# Design review of a nanobody against a Hyphomicrobiales NUDIX domain-containing protein

Target, a NUDIX domain-containing protein from Hyphomicrobiales: MKTRIAGRKVVYSGYVTVSKNNILTGDREIEREIVDQADAAAILPFDPERKVATLVRLLRAPVLLRGLQEELLEAPAGVIDPGEGAAEAARRELLEETGLTPNRVEHVATVWSTPGVSTERVALYLATYSPDSRNGEGGGLDGENENITVVELPLATLADSRRILDMKTLTLVLAMRLRRPELFGAEAGTSNSTEG

Starting nanobody, numbered sequentially along the chain: QVQLVESGGGLVQAGGSLRLSCAASGFPLSIVDSYWYRQAPGKEREWVAAIRKYGGRTEYADSVKGRFTISRDNAKNTVYLQMNSLKPEDTAVYYCYVAAPSRYWGQGTQVTVSA

This is the structural model for those sequences.
């Protein structure tokens, strides 16, 4: 009755690696394709005094392929380096993508991103910053990363969940709303104008 | 399909220099982070240097800062490690590593620094 991977064959190696895996579960053997991915960290920085957050907008090829949109609004994120802690990776990615060094970093959860096909886990963080937290230039500012735009948005704007279509980012916005509801006033443009 | 081929290792006296190369095929190195790691006999593999995708920001382990330089030639799809002022403790097998969504390691090249 011990479930295990009994065999594994890599069938594609490019930007991603795909393997076919034989899984023994009970008296059954099944085959699954798995995308091998390194773990990642994501971090949503917010300024509680100005009630804003900093995000990135970037092109996502799978989203473009679906024809629904081209870019997503996302928390800064990236792959955890070998030997690097997840919180350390989150801070590094935040600095690289936005130029921010956060005042405080808080772990929210570590979750599977797409467990039906991928090995990736994502460590999720909230972080605070102030206007004086900039410690370097963001990655999109020097022109070498044309696919990333740094965006600072009011927290009330982020409260409209229909604007956030990336799961890790939506999770972090919702976590911030639960932990710091006082920072989310009326939702953007809705609370005083939609009810009679 | 993906290959990482290291070269440039060898025997060198302390204080000398070597340049390691990692030629990659299968995808452009400009869109992924690239790294050098090393492993001395009886020790765990340790990070040495990184060069980030796109703009090529570099980072170094404290033990090699100021002596080693990582660089990338996008036209040749090759990452380099220039190692100066070599010390006997730099003796190790040096590995090229690429952190795309998937992880790829080269086969390694031996660097030996004699006293």
């Amino acid at each position: 009755m011990k479930t295990r991977i009994a065999g594994r064959k890599v069938v594609y190696s490019g930007y991603v690696t795909v393997s076919k895996n034989n899984i023994l579960t009970g008296d059954r053997e099944i085959e699954r394709e798995i995308v091998d991915q390194a773990d990642a960290a994501a971090i949503l920085p917010f300024d509680p005094e100005r009630k804003v957050a900093t995000l990135v907008r970037l092109l996502r090829a799978p989203v473009l392929l679906r024809g629904l949109q081209e870019e997503l609004l996302e928390a800064p994120a990236g792959v955890i380096d070998p030997g690097e802690g997840a919180a350390e990776a989150a801070r590094r990615e935040l600095l690289e993508e936005t130029g921010l060094t956060p005042n405080r970093v808080e772990h929210v959860a570590t979750v599977w991103s797409t467990p039906g096909v991928s090995t990736e886990r994502v460590a999720l963080y909230l972080a605070t910053y102030s206007p004086d937290s900039r410690n370097g230039e963001g990655g999109g500012l020097d022109g070498e990363n044309e696919n990333i735009t740094v965006v600072e948005l009011p927290l009330a704007t982020l409260a409209d969940s229909r604007r956030i279509l990336d799961m890790k980012t939506l999770t972090l916005v919702l976590a911030m709303r639960l932990r710091r509801p006082e920072l989310f006033g009326a939702e953007a443009g809705t609370s005083n104008s939609t009810e009679g | 399909q993906v290959q990482l081929v290291e070269s440039g290792g060898g025997l060198v006296q302390a204080g000398g220099s070597l340049r390691l190369s990692c030629a990659a095929s299968g995808f452009p190195l400009s869109i992924v982070d690239s790294y050098w790691y090393r492993q001395a006999p009886g020790k765990e593999r340790e990070w040495v240097a990184a060069i980030r995708k796109y703009g090529g920001r570099t980072e170094y382990a404290d033990s090699v800062k100021g002596r080693f330089t990582i660089s990338r030639d996008n036209a040749k799809n090759t990452v380099y490690l220039q190692m100066n002022s070599l010390k006997p403790e730099d003796t190790a097998v040096y590995y090229c590593y690429v952190a795309a969504p998937s992880r790829y390691w080269g086969q390694g090249t031996q660097v030996t620094v004699s006293a």

All structures and effects described here were predicted rather than measured, and real binding may differ.

## CDR3 and CDR1

Round 1 compared Y97→V, in the binder's CDR3, with the starting sequence: predicted binding was equivalent. Neither version settled into a reliable pose, so contacts could not show what the tyrosine contributed. The starting design remained the parent sequence.

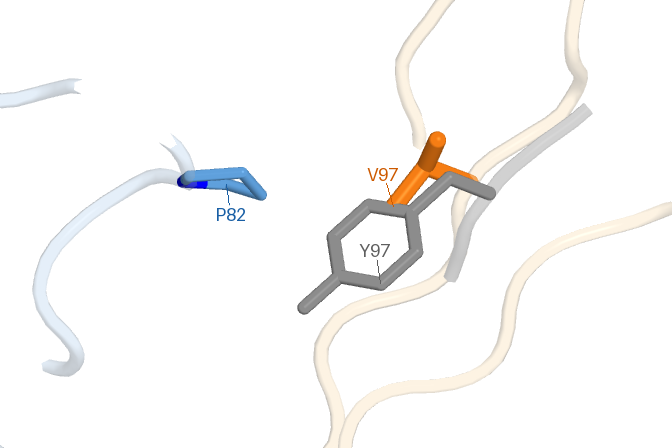
Y97→V near target P82, with the old side chain in gray, the new one in orange and the target in blue. Only one of the repeated predictions is pictured each time, with dashes for its possible hydrogen bonds; some don't hold up in repeat predictions, and the text doesn't count them.

Round 2 made I31→L + S102→F, in CDR1 and CDR3, and the predicted affinity declined. With still no dependable placement on the target, there was no structural explanation, and both replacements were dropped.

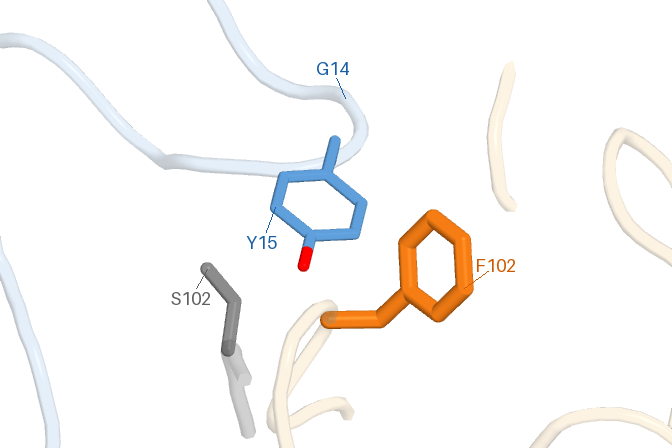
S102→F near target G14 and Y15, with the old binder laid onto the new pose.

In round 3, the Y104→K variant was predicted to bind more tightly than the parent sequence. A defined pose emerged, in which this CDR3 lysine hydrogen-bonded to target S13 and T17 and to the backbone of target G14. A flexible side chain ending in an amine probably suited that cluster of oxygen atoms better than a bulky ring. K104 was carried forward.

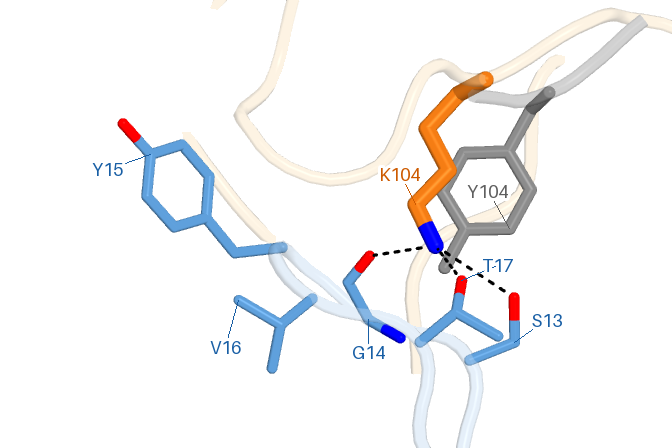
Y104→K beside target S13, G14, Y15, V16 and T17.

Round 4, P101→K + R103→K, was a predicted setback. Binder P101 had rested against target Y15 and Q37, with a backbone hydrogen bond to target A38. Lysine kept that bond, added another to target Y15 and formed a salt bridge with target E120.

Binder R103 had lain against target A38, D81 and P82 and bonded to the I80 backbone, whereas K103 held no lasting contact. That loss may have outweighed the gains, although the replacements were not tested separately. Neither was kept.

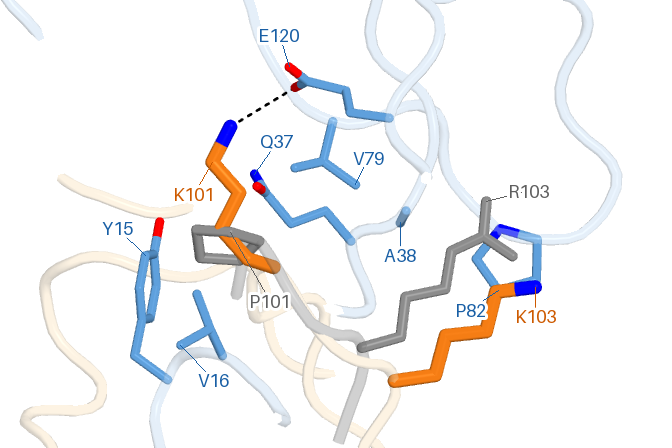
P101→K + R103→K with target Y15, V16, Q37, A38, V79, P82 and E120.

In round 5, the modelled P101→T variant seemed to bind less strongly than the parent sequence. Proline's contacts with target Y15, Q37 and A38 gave way to an uncertain pose. Threonine, polar and branched close to the backbone, may have fitted this part of the loop poorly. P101 stayed.

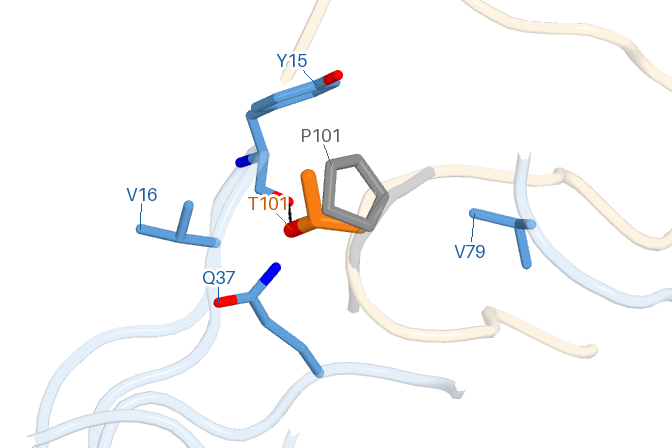
P101→T with target Y15, V16, Q37 and V79.

Round 6 tried R103→H, and the predicted interface was likely on a par with that of the parent sequence. Histidine still touched target A38 but gave up arginine's contacts with target I80, D81 and P82, which suggested that these were dispensable. R103 was retained.

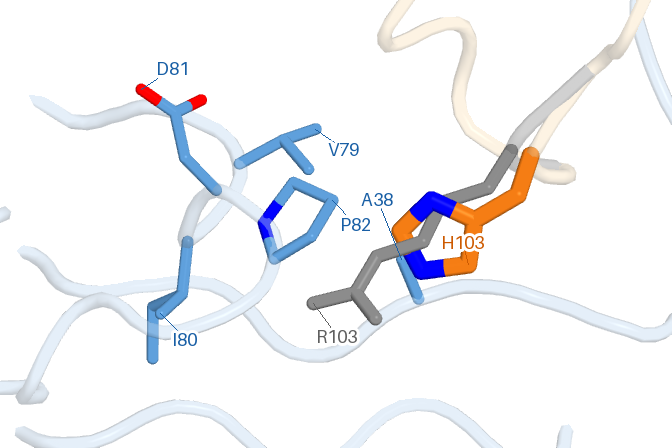
R103→H with target A38, V79, I80, D81 and P82.

## CDR2 and its neighbouring loops

Round 7 set R52→N + A100→L against the parent sequence: predicted binding was far weaker, and no reliable pose remained. In CDR2, R52 had formed salt bridges with target D81 and E96, while in CDR3, A100 had sat against target Y15. Removing the charge, crowding the tyrosine, or both could have been responsible. The pair was discarded.

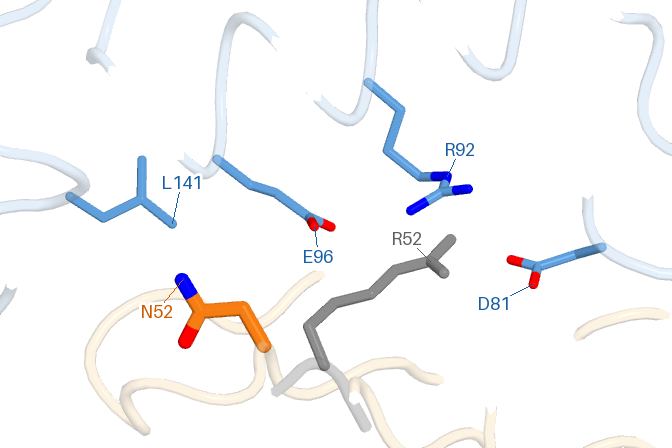
R52→N with target D81, R92, E96 and L141.

With Y35→V + G55→R in round 8, the computed affinity improved. G55 in CDR2 had only grazed target N145, whereas arginine reached a salt bridge with target E137 and a hydrogen bond to the G138 backbone. In CDR1, valine lost the tyrosine's hydrogen bond to target D81 and scarcely reached that residue.

Elsewhere, binder W47 bonded to target D81, binder Y37 bonded to the backbone of target P82, and binder R103 exchanged its contacts with target I80 and P82 for a salt bridge with D36. Either the added charge or this rearrangement might have helped. Both replacements entered the parent sequence.

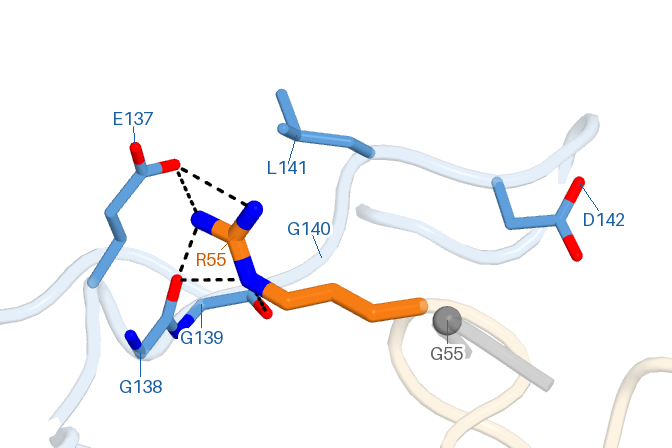
G55→R beside target E137, G138, G139, G140, L141 and D142.

## Around target Y15 and P82

Round 9 repeated R103→H on the new parent sequence, and the complex was predicted to be tighter. Histidine lay against target A38 and P82, while arginine's salt bridge to target D36 disappeared, as did the one between binder R55 and target E137. The contacts did not readily explain the gain, though a ring against proline may have helped. H103 was adopted, and the contrast with round 6 showed that a replacement's value could depend on the surrounding sequence.

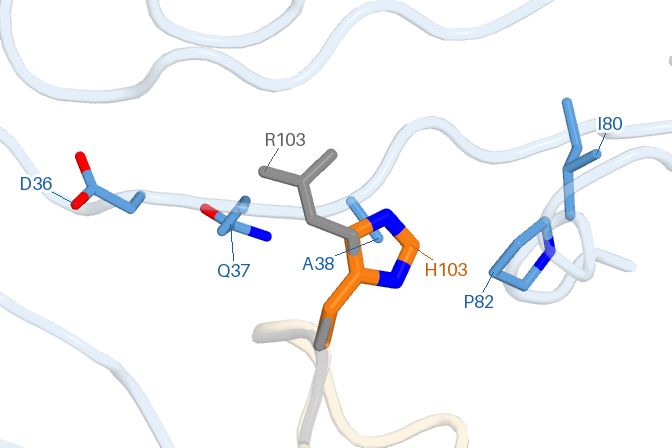
R103→H with target D36, Q37, A38, I80 and P82.

Round 10, I31→F, was a neutral change in the prediction. The CDR1 isoleucine had leaned on target Y15, while phenylalanine found no stable partner. That contact apparently mattered little, perhaps because other binder residues also covered the tyrosine. I31 stayed.

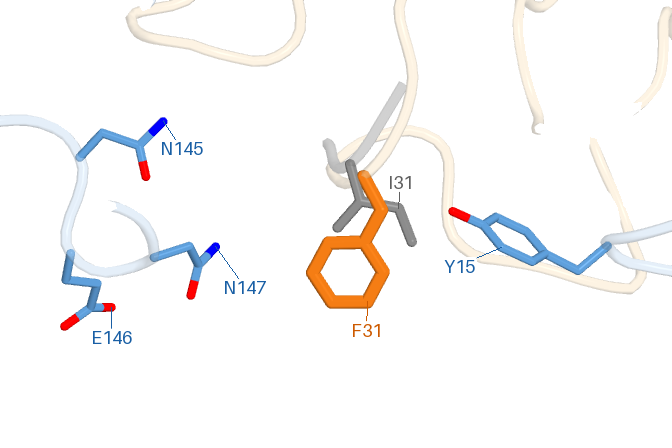
I31→F with target Y15, N145, E146 and N147.

In round 11, the modelled Y97→F + S102→G variant appeared to bind less strongly than the parent sequence. Phenylalanine preserved the packing against target P82. Binder S102, however, had fitted against target V16 and T17 and hydrogen-bonded to the backbones of T17 and D36, and glycine offered only a backbone bond to target Y15. Losing the serine hydroxyl was the likelier cause, though it was not isolated. Both replacements were dropped.

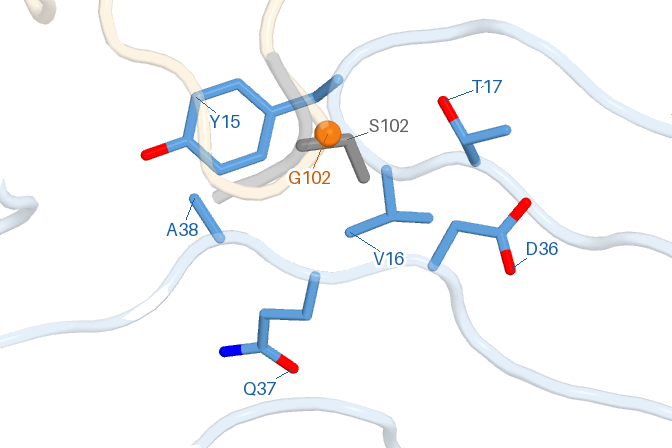
S102→G with target Y15, V16, T17, D36, Q37 and A38.

## The target's acidic surface

Round 12 introduced V35→L + Y54→R, and the predicted interface was likely better than that of the parent sequence. Y54 in CDR2 had lain across target E96, E97, L141 and I148. Arginine kept most of that packing and added salt bridges to target E97 and E146, a plausible match for so acidic a patch.

Leucine also reached target D81, which valine had only brushed, while binder H103 lost its contact with target P82. Both replacements were carried forward, with their separate contributions unknown.

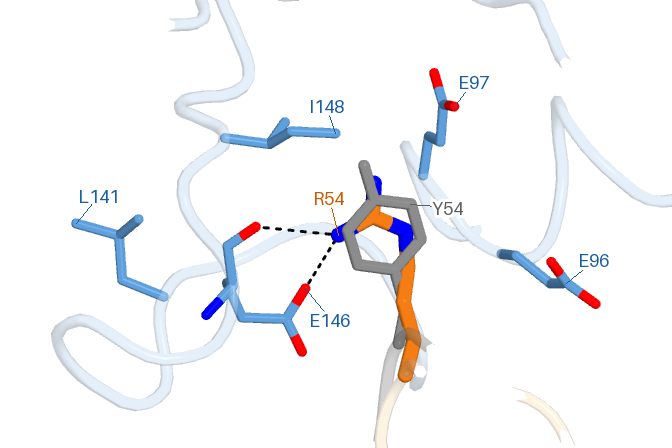
Y54→R with target E96, E97, L141, E146 and I148.

## The tip and base of CDR3

Round 13 compared P101→Y + S102→V with the parent sequence: binding was predicted to be weaker. Tyrosine kept proline's contacts and added others, including packing against target Q37. Valine merely touched target D36, without serine's hydrogen bonds, and binder A99 lost contact with target V79. As in round 11, the missing hydroxyl was a plausible cause. The parent sequence stood.

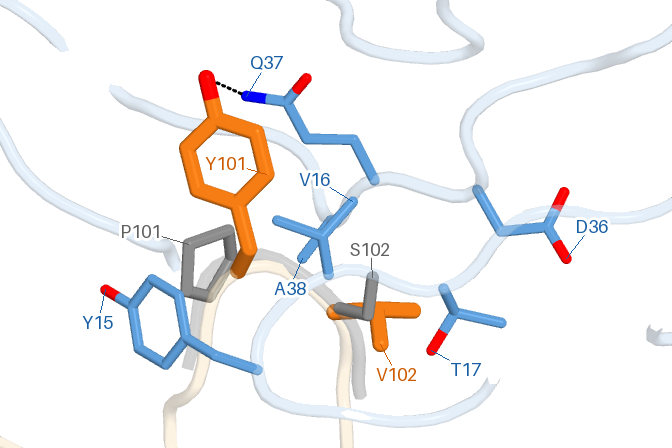
P101→Y + S102→V with target Y15, V16, T17, D36, Q37 and A38.

For Y97→N + S102→Y in round 14, the expected affinity declined sharply, and the binder could no longer be placed reliably. Asparagine removed the ring that had met target P82, and tyrosine was probably too large for serine's place between target T17 and D36. Either could have disrupted the interface, and neither was kept.

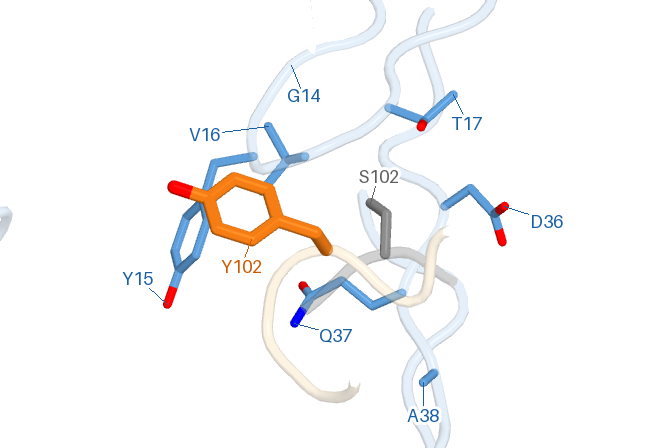
S102→Y laid onto the earlier design's pose, with target G14, Y15, V16, T17, D36, Q37 and A38.

In round 15, the P101→L variant was predicted to bind about as tightly as the parent sequence. Leucine preserved the packing against target Y15 and V16 and the backbone bond to A38. New backbone bonds to target Y15 appeared, while binder A99 left target V79. Proline's ring thus seemed unnecessary when a suitable nonpolar side chain took its place, but P101 was retained.

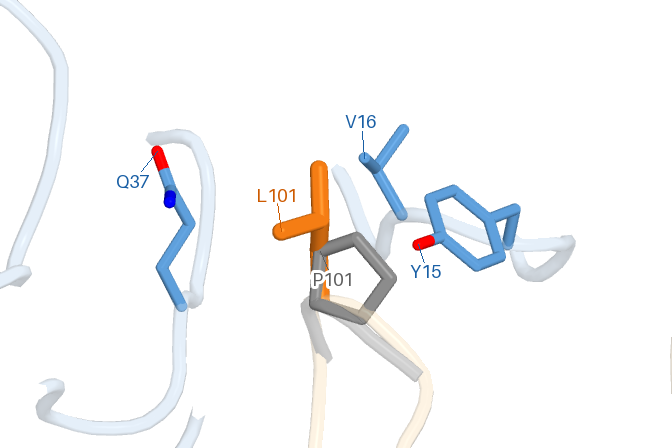
P101→L with target Y15, V16 and Q37.

## The CDR1 contacts

Round 16, L35→R, was a large predicted setback. Arginine lay against target D81, as leucine had, and formed a salt bridge with it. However, it also came close to the positive target R92, and binder R52 lost its own bridge to D81. Binder Y37 also stopped packing against target P82. Repulsion and competition for the same acid probably outweighed the new bonds, and L35 stayed.

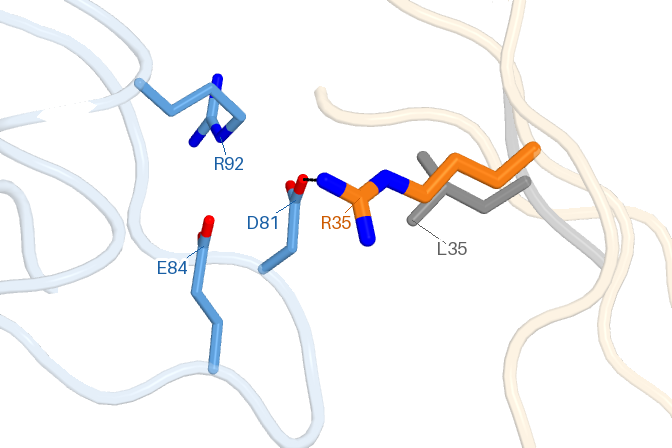
L35→R with target D81, E84 and R92.

In round 17, the modelled F27→L + V32→A variant seemed to bind about as strongly as the parent sequence. Leucine took over phenylalanine's packing against target Y15, and alanine lost only a glancing touch on the same residue. Binder A99 again left target V79 without evident cost. The pair was not adopted.

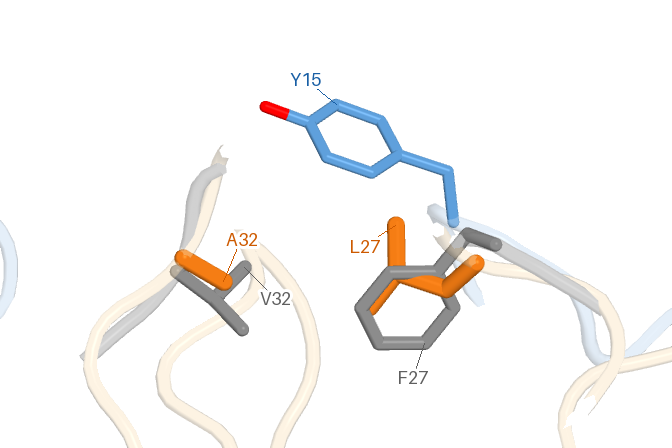
F27→L + V32→A beside target Y15.

## The whole interface

The best design carried Y35→L + Y54→R + G55→R + R103→H + Y104→K. It had a confidently modelled interface and was predicted to bind far better than the starting nanobody.

Final sequence: QVQLVESGGGLVQAGGSLRLSCAASGFPLSIVDSLWYRQAPGKEREWVAAIRKRRGRTEYADSVKGRFTISRDNAKNTVYLQMNSLKPEDTAVYYCYVAAPSHKWGQGTQVTVSA

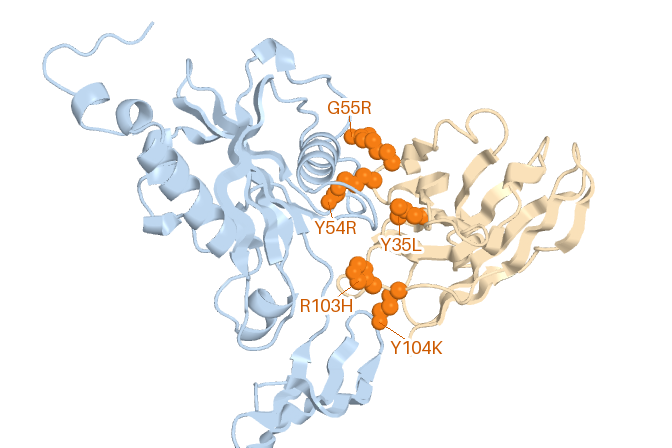
The final complex, with the target in pale blue, the binder in pale orange and side chains that differ from the start as orange spheres.

Along target S13 to T17, the predictions favored hydrogen-bond donors from CDR3: lysine at binder position 104 and a small serine at 102. Every variant that replaced S102 fared worse, although each also carried another replacement. Around target Y15, nonpolar packing allowed some variety, with proline or leucine at binder position 101 and phenylalanine or leucine at 27. Binder Y97 supplied a ring against target P82, and histidine at 103, beside target A38, was preferred only after binder positions 35 and 55 had changed.

On the acidic surface, the favored designs had arginines in CDR2. Binder R52 paired with target D81 and E96, binder R54 paired with target E97 and E146, and binder R55 bonded to the backbone of target G138. Binder position 35 was better left uncharged, with leucine against target D81. The predictions argued against arginine there, near target R92, and against threonine at binder position 101. On the less certain evidence of paired replacements, they also discouraged removing the binder's R52 charge or Y97 ring, or enlarging its A100 or S102.